Side-chain swaps in a minibinder for a Nitrosopumilus output domain-containing protein

The target was a Nitrosopumilus output domain-containing protein, or possibly one domain of it.

Target sequence: MTCLIERSMNEARKALVVLAIEKTLLEVGKATYDEVLGKLYEDYGCYLADCYEKPEYLAHVLEELYGPNHVIIIESIKKYLAETGAQEDISQFIIKISE

Starting binder sequence: QSEEEKEALKEILALVAIALEVLEKGGSNETLESVYNAIKAFKEAMDDSEYREALDELAKLLKLLRDNPGERYEEIVDKFAKAAKRLRELQ

The predicted pose of the binder on its target:
Amino acid sequence: MTCLIERSMNEARKALVVLAIEKTLLEVGKATYDEVLGKLYEDYGCYLADCYEKPEYLAHVLEELYGPNHVIIIESIKKYLAETGAQEDISQFIIKISE
Amino acid sequence: QSEEEKEALKEILALVAIALEVLEKGGSNETLESVYNAIKAFKEAMDDSEYREALDELAKLLKLLRDNPGERYEEIVDKFAKAAKRLRELQ
Repeated sequence: MTCLIERSMNEARKALVVLAIEKTLLEVGKATYDEVLGKLYEDYGCYLADCYEKPEYLAHVLEELYGPNHVIIIESIKKYLAETGAQEDISQFIIKISE
Repeated sequence: QSEEEKEALKEILALVAIALEVLEKGGSNETLESVYNAIKAFKEAMDDSEYREALDELAKLLKLLRDNPGERYEEIVDKFAKAAKRLRELQ
């Protein structure tokens, strides 16, 4: 495997995860989207792109904002990623965000 | 190699399709940058000039979206959708 192809696939996987999070939150609603982004920044000084490498930040924010019902949002993200066919390649993200 | 390129192409096509859905709803600049980086990386990995040109067009349109959040946003998203279709048709 060439260095360039492996790098391109790694960048694509990160972008897919970030897009799936953003798409899911926007589908719930703009208010939800703004609230989650604001809380991520307030609590961790971070943005959605950081959630690929730190999925626990997103999970904590979602749980804090929505309690046990946050699992519905996490499952929606996971379902969307499974539909893209990339789930095996991003397995560490899937595991971490489910904890 | 051919399997690697096929897998990478599959991932970038999925990425572009999802990106379009998010852009139609007003995606963030941070998300645009992530997609841009992935497309640029894939363009650098491709030898085929038609794929490289299509990917280059998509990357340029993402930069325009970042720079034009106002009146031209929807126009540029439409151009992105057409460029995404051209990329899919190269298969």

All structures and effects described here were computed by comparing predicted complexes, and none was measured.

The first step paired L15F and I18F in the binder's first helix and was predicted to be neutral. Phe15 covered the same target residues as the leucine had: Ala12, Ala15, Leu16 and Leu19. Phe18 added the target's Leu16 and Ala20 to the isoleucine's contacts, but binder Glu21 lost its hydrogen bond to target Tyr80. This nonpolar patch seemed to accept aromatic rings without rewarding them, and the starting sequence remained the working design.

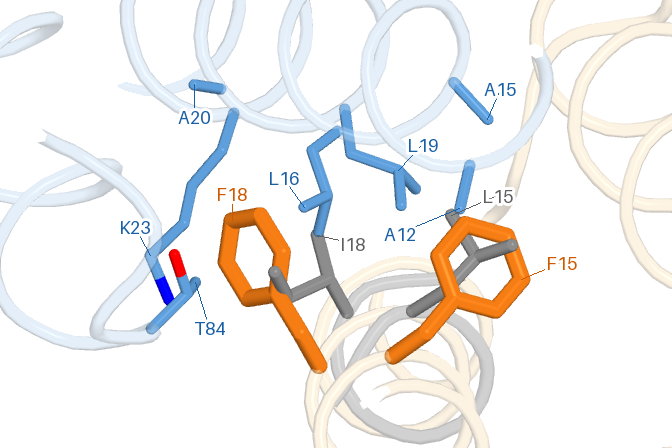
I18F and L15F near target Ala12, Ala15, Leu16 and Leu19, with old side chains in gray, new ones in orange and target residues in blue. Each close-up shows one of several predicted models, with close polar atoms joined by dashes; the text counts only contacts that most of the models share.

E11M, A38N and E44Y together were also expected to make little difference. Met11 replaced an acid lying close to the target's like-charged Asp89 and packed against its Met9 and Ala12. On the second helix, Asn38 traded packing on target Glu11 for a hydrogen bond to the Ala12 backbone, while position 44 still only grazed target Leu4. Packing lost at binder Ala8, Ser34 and Ala41 may have offset any benefit. The swaps were dropped.

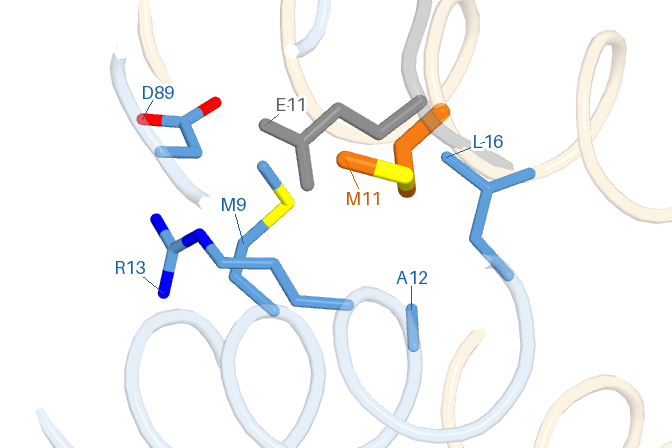
E11M beside target Met9, Ala12 and Asp89.

V16F, in the first helix, was predicted to be beneficial. Neither side chain made steady contact with the target, so the effect was presumably indirect, perhaps through the way the binder's helices settled together. Binder Ser28 and Ala41 gained backbone hydrogen bonds with target Tyr33 and Ser8, respectively, although Ile18 lost touch with target Tyr80 and Thr84. Phe16 entered the working design.

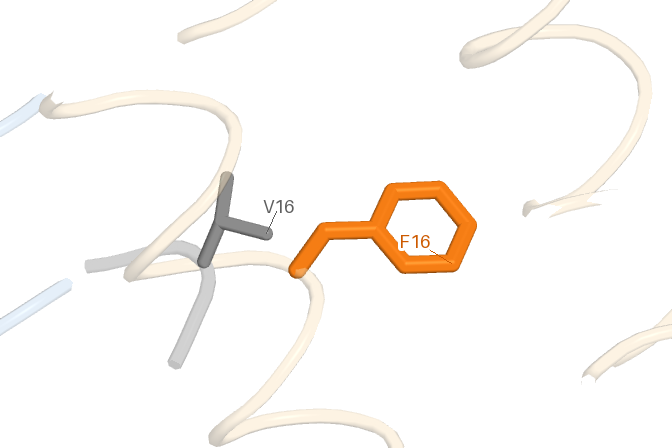
V16F, with no target residue near enough to be drawn.

Combining E4V with G27V brought a large predicted loss and was rejected. Binder Glu4 had only brushed target Ile5 in the working design, and Val4 made no steady contact. Gly27, in the loop after the first helix, had lightly touched target Glu22, Leu26 and Tyr33, and valine gave up Leu26 as the whole binder shifted. Glycine allows backbone turns that valine resists, which could explain the movement, but the swaps were not tested separately.

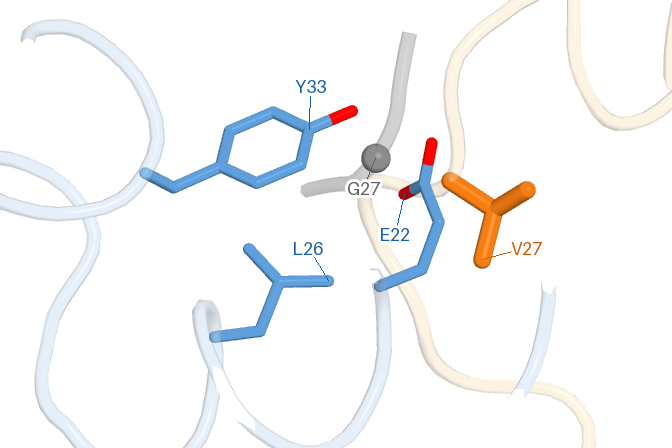
G27V near target Glu22, Leu26 and Tyr33.

E21V with D47Y was expected to hurt badly. Binder Glu21 had formed a salt bridge with target Lys23, which valine cannot do, whereas binder Asp47, in a loop, had no steady partner on the target. The missing charge pair was a plausible cause, but the variant could not be placed on the target with confidence, so its contacts were unknown. Neither swap was kept.

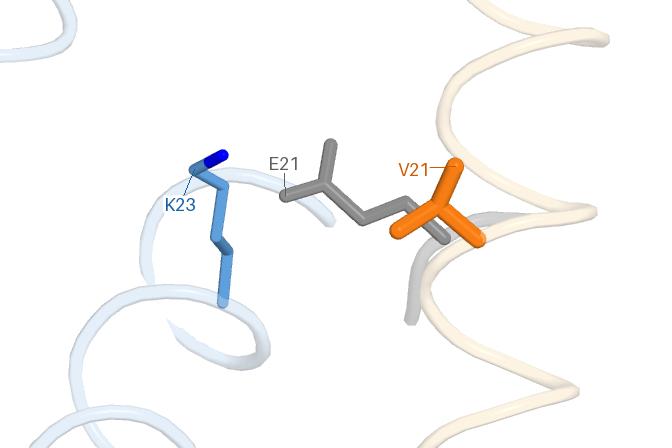
E21V beside target Lys23, with the variant overlaid on the earlier design's pose.

On its own, E4D was predicted to be neutral. The shorter acid no longer brushed target Ile5, and binder Ala41 lost its backbone hydrogen bond with target Ser8. Neither contact appeared to carry much weight, and Glu4 stayed.

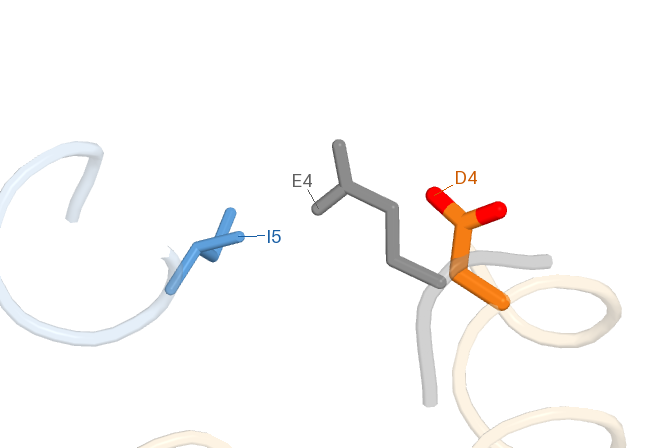
E4D near target Ile5.

The next step, V35Q, F42Y and A45V in the second helix, was predicted to be deleterious. Val35 had packed on target Leu19, but polar Gln35 only skimmed target Ala15. Phe42 had lain against target Ser8, Met9 and Ala12, whereas Tyr42 hardly reached Ser8. Val45 kept the alanine's contacts with target Leu4 and Ile5. Adding polar groups to a largely nonpolar face probably cost packing, and the set was discarded.

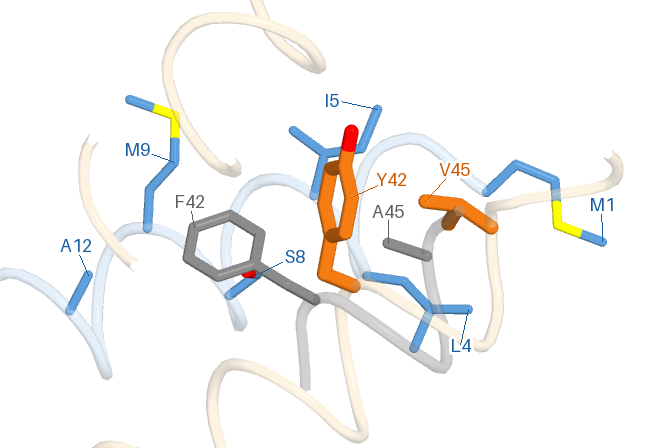
F42Y and A45V near target Leu4, Ile5, Ser8, Met9 and Ala12.

A8V, E11L and S34P gave a predicted gain. Val8 reached target Met9, which the alanine had no longer been touching steadily. Leu11 packed on target Ala12 where the glutamate had leaned on Met9, and it removed a negative charge from the vicinity of target Asp89. In the second helix, Pro34 kept the serine's contact with target Ala15 and added Lys14. More nonpolar surface plausibly suited this stretch of target helix, though no single swap could be credited. All three joined the working design.

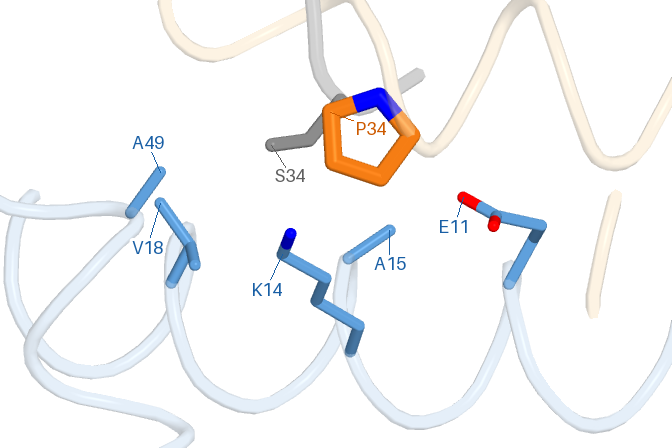
S34P beside target Glu11, Lys14, Ala15 and Val18.

With L15V and R88K, the design was expected to be a stronger binder. Val15 kept target Ala15 and Leu16 but gave up Ala12, while binder Leu11 gained a contact with target Arg13. Position 88, in the fourth helix, had no steady target contact as either arginine or lysine. The smaller residue at 15 may have let its neighbors seat better. Both swaps were carried forward.

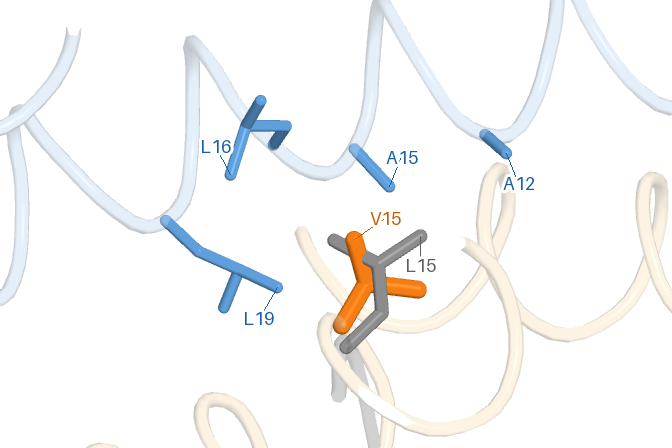
L15V facing target Ala12, Ala15, Leu16 and Leu19.

The reversal V15L, made with Lys88 still in place, was predicted to be deleterious. Leucine touched more of the target, adding Ala12 and Leu19, yet binder Leu11 lost target Arg13. This step isolated position 15 and showed that the predictions preferred valine despite its smaller footprint. Val15 was retained.

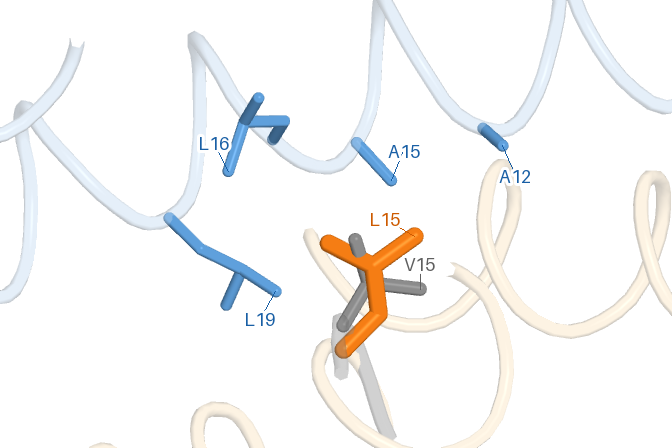
V15L against target Ala12, Ala15, Leu16 and Leu19.

Pairing A14I with V15L likewise produced a predicted loss. Position 14, in the first helix, made no steady target contact before or after. Leu15 again spread onto target Ala12 and Leu19, and binder Leu11 again let go of target Arg13. The result resembled that of the leucine alone, and the pair was set aside.

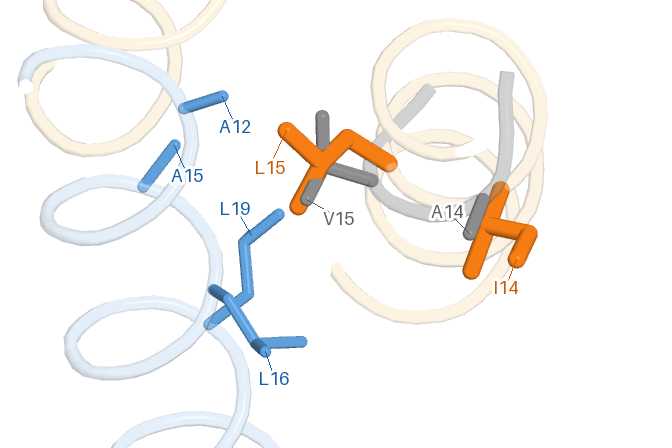
V15L and A14I, shown with target Ala12, Ala15, Leu16 and Leu19.

V15L with A41G was expected to be a much weaker binder. Leu15 behaved as before. In the second helix, Ala41 had rested on target Arg7 and Ser8, while glycine barely met Ser8. Binder Glu30 and Glu44 also lost their contacts with target Tyr47 and Leu4, respectively. Because the loss exceeded that from V15L alone, glycine probably added harm by removing a useful methyl group and loosening the helix. The working design was unchanged.

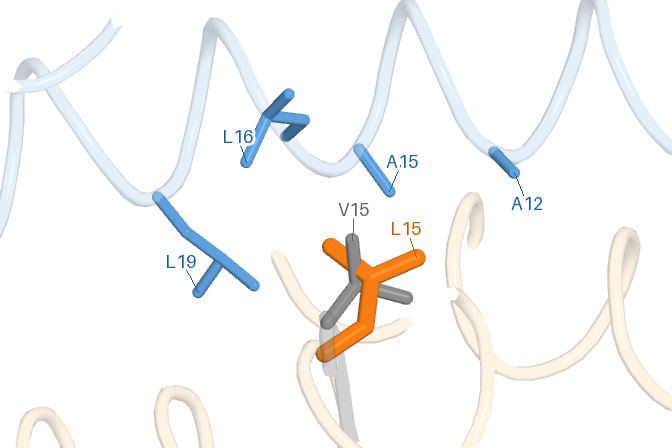
V15L alongside target Ala12, Ala15, Leu16 and Leu19.

E5Q, L11I and E30D were together expected to hurt. Position 5 only grazed target Ile5 either way. Ile11, which branches closer to the backbone than leucine, kept target Ala12 but exchanged Arg13 for Met9. Glu30, early in the second helix, had packed on target Tyr47, and the shorter aspartate made no steady contact. Lost reach at 11 or 30 could account for the result, and none of the swaps was adopted.

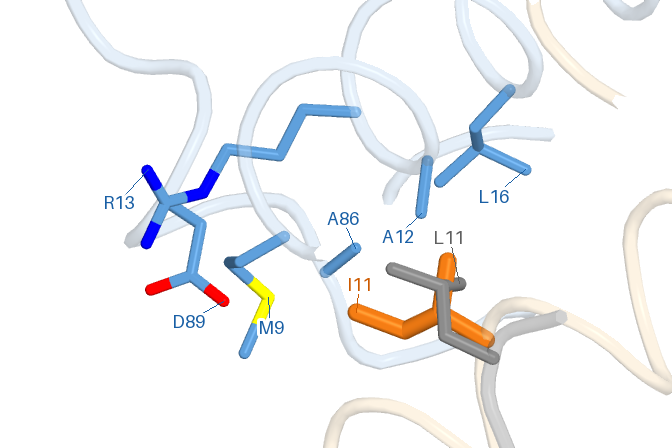
L11I near target Met9, Ala12, Arg13 and Asp89.

E21P and A45M were predicted to be strongly deleterious. Pro21 lost the salt bridge to target Lys23 and made no steady contact, and binder Ile18 came away from target Leu19. Proline within a helix also removes a backbone hydrogen bond and can bend it. Met45 touched the same target residues as alanine, Leu4 and Ile5. Position 21 seemed the likelier source of the damage, and both swaps were rejected.

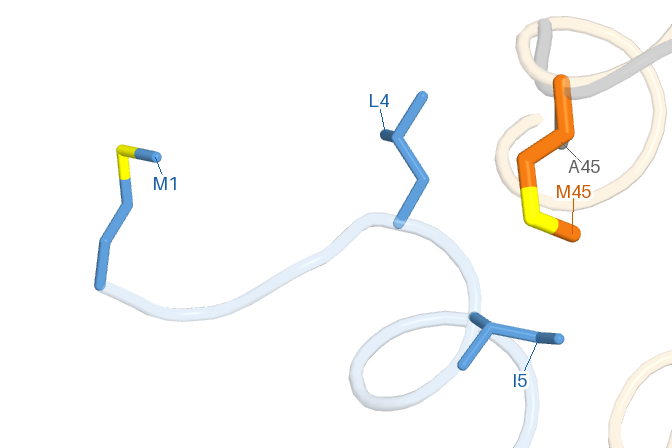
A45M beside target Met1, Leu4 and Ile5.

A large predicted loss also followed E30S with A38K. Binder Glu30 had packed on target Tyr47, and Ala38 had sat close against target Glu11 and Ala12, with a backbone hydrogen bond to Ser8. Serine may have been too short for the first site, or lysine too long for the second despite the nearby acid. No reliable placement of the variant emerged to settle the question, and it was abandoned.

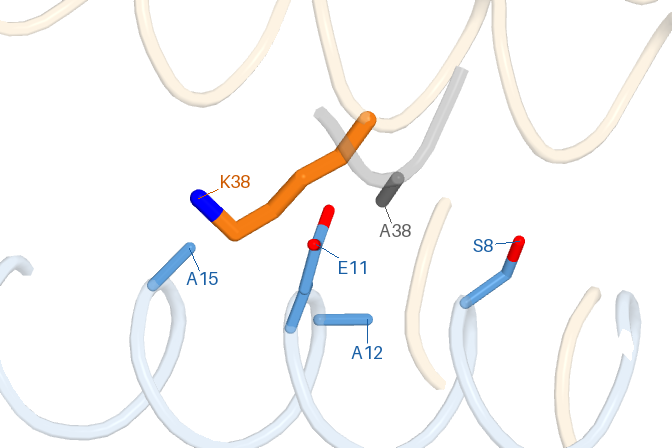
A38K near target Ser8, Glu11, Ala12 and Ala15.

V22R, P34T and A45V were predicted to be neutral overall. Arg22, late in the first helix, kept the valine's packing on target Leu19 and Glu22 and formed a salt bridge with the latter, but lost Lys23. Thr34 traded target Lys14 for Val18, and Val45 added target Ser8. Meanwhile, binder Asn37 lost its hydrogen bond to target Glu11, and Leu11 lost target Arg13. Gains and losses apparently balanced, so the working design stood.

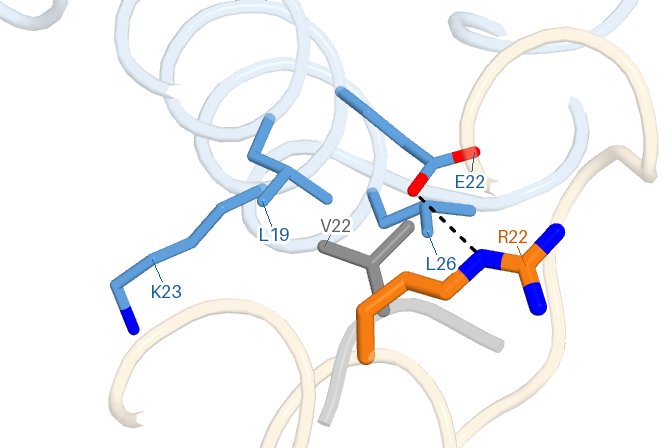
V22R facing target Leu19, Glu22, Lys23 and Leu26.

I18N, A38I and A45I yielded a predicted loss. Asn18 kept target Leu19 and hydrogen-bonded to Lys23, but gave up the isoleucine's packing on Tyr80. Ile38 still touched target Glu11 and Ala12 but lacked the backbone hydrogen bond to Ser8, and Ile45 reached nothing new. Binder Glu30 also lost target Tyr47. Extra bulk may have held the second helix away from the target, though the polar residue at 18 could also have contributed. These swaps were not kept.

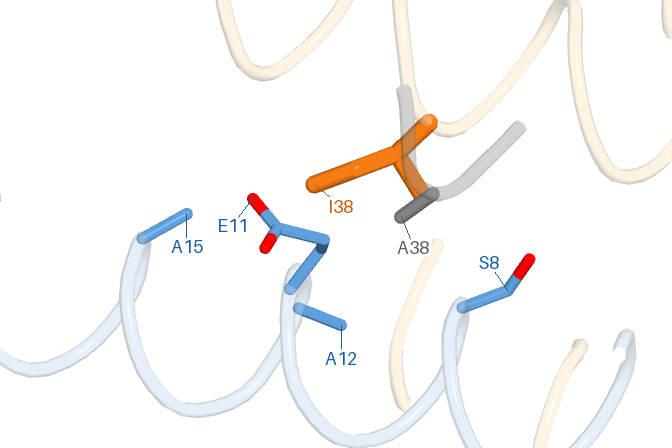
A38I against target Ser8, Glu11, Ala12 and Ala15.

The best design carried A8V, E11L, L15V, V16F, S34P and R88K. Its interface was predicted with confidence, and it was expected to be a much stronger binder than the starting design.

Final binder sequence: QSEEEKEVLKLILAVFAIALEVLEKGGSNETLEPVYNAIKAFKEAMDDSEYREALDELAKLLKLLRDNPGERYEEIVDKFAKAAKRLKELQ

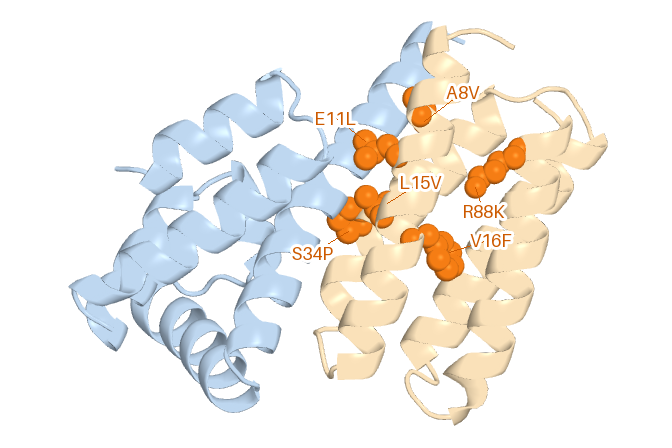
The whole final complex, with the target in pale blue, the binder in pale orange and side chains that differ from the start as orange spheres.

The predictions favored two binder helices lying along the target helix that spans Leu4 to Lys23. On the binder's first helix, they favored aliphatic side chains at 8, 11, 15, 18, 19 and 22, covering target Met9, Ala12, Ala15, Leu16 and Leu19. The clearest preference was valine over leucine at 15, and Phe16 helped without steady target contact. On the second helix, they favored Pro34 against target Lys14 and Ala15, Phe42 against Ile5, and alanines at 38, 41 and 45, where the chains approach closely. Asn38 and Val45 each appeared in a neutral combination, so some extra size seemed tolerable.

Around this core, the predictions favored keeping binder Glu21 paired with target Lys23, Glu30 long enough to reach target Tyr47, and the Gly27 loop intact, with Ser28 and nearby Thr31 hydrogen-bonding to target Glu22. They disfavored variants that removed the acid at 21, shortened 30, put valine at 27, lysine or isoleucine at 38 or glycine at 41, or made 18, 35 or 42 more polar. Those warnings came from combined swaps and are less certain than the results at 15 and 16. Throughout, a snug fit appeared to matter more than touching additional target residues.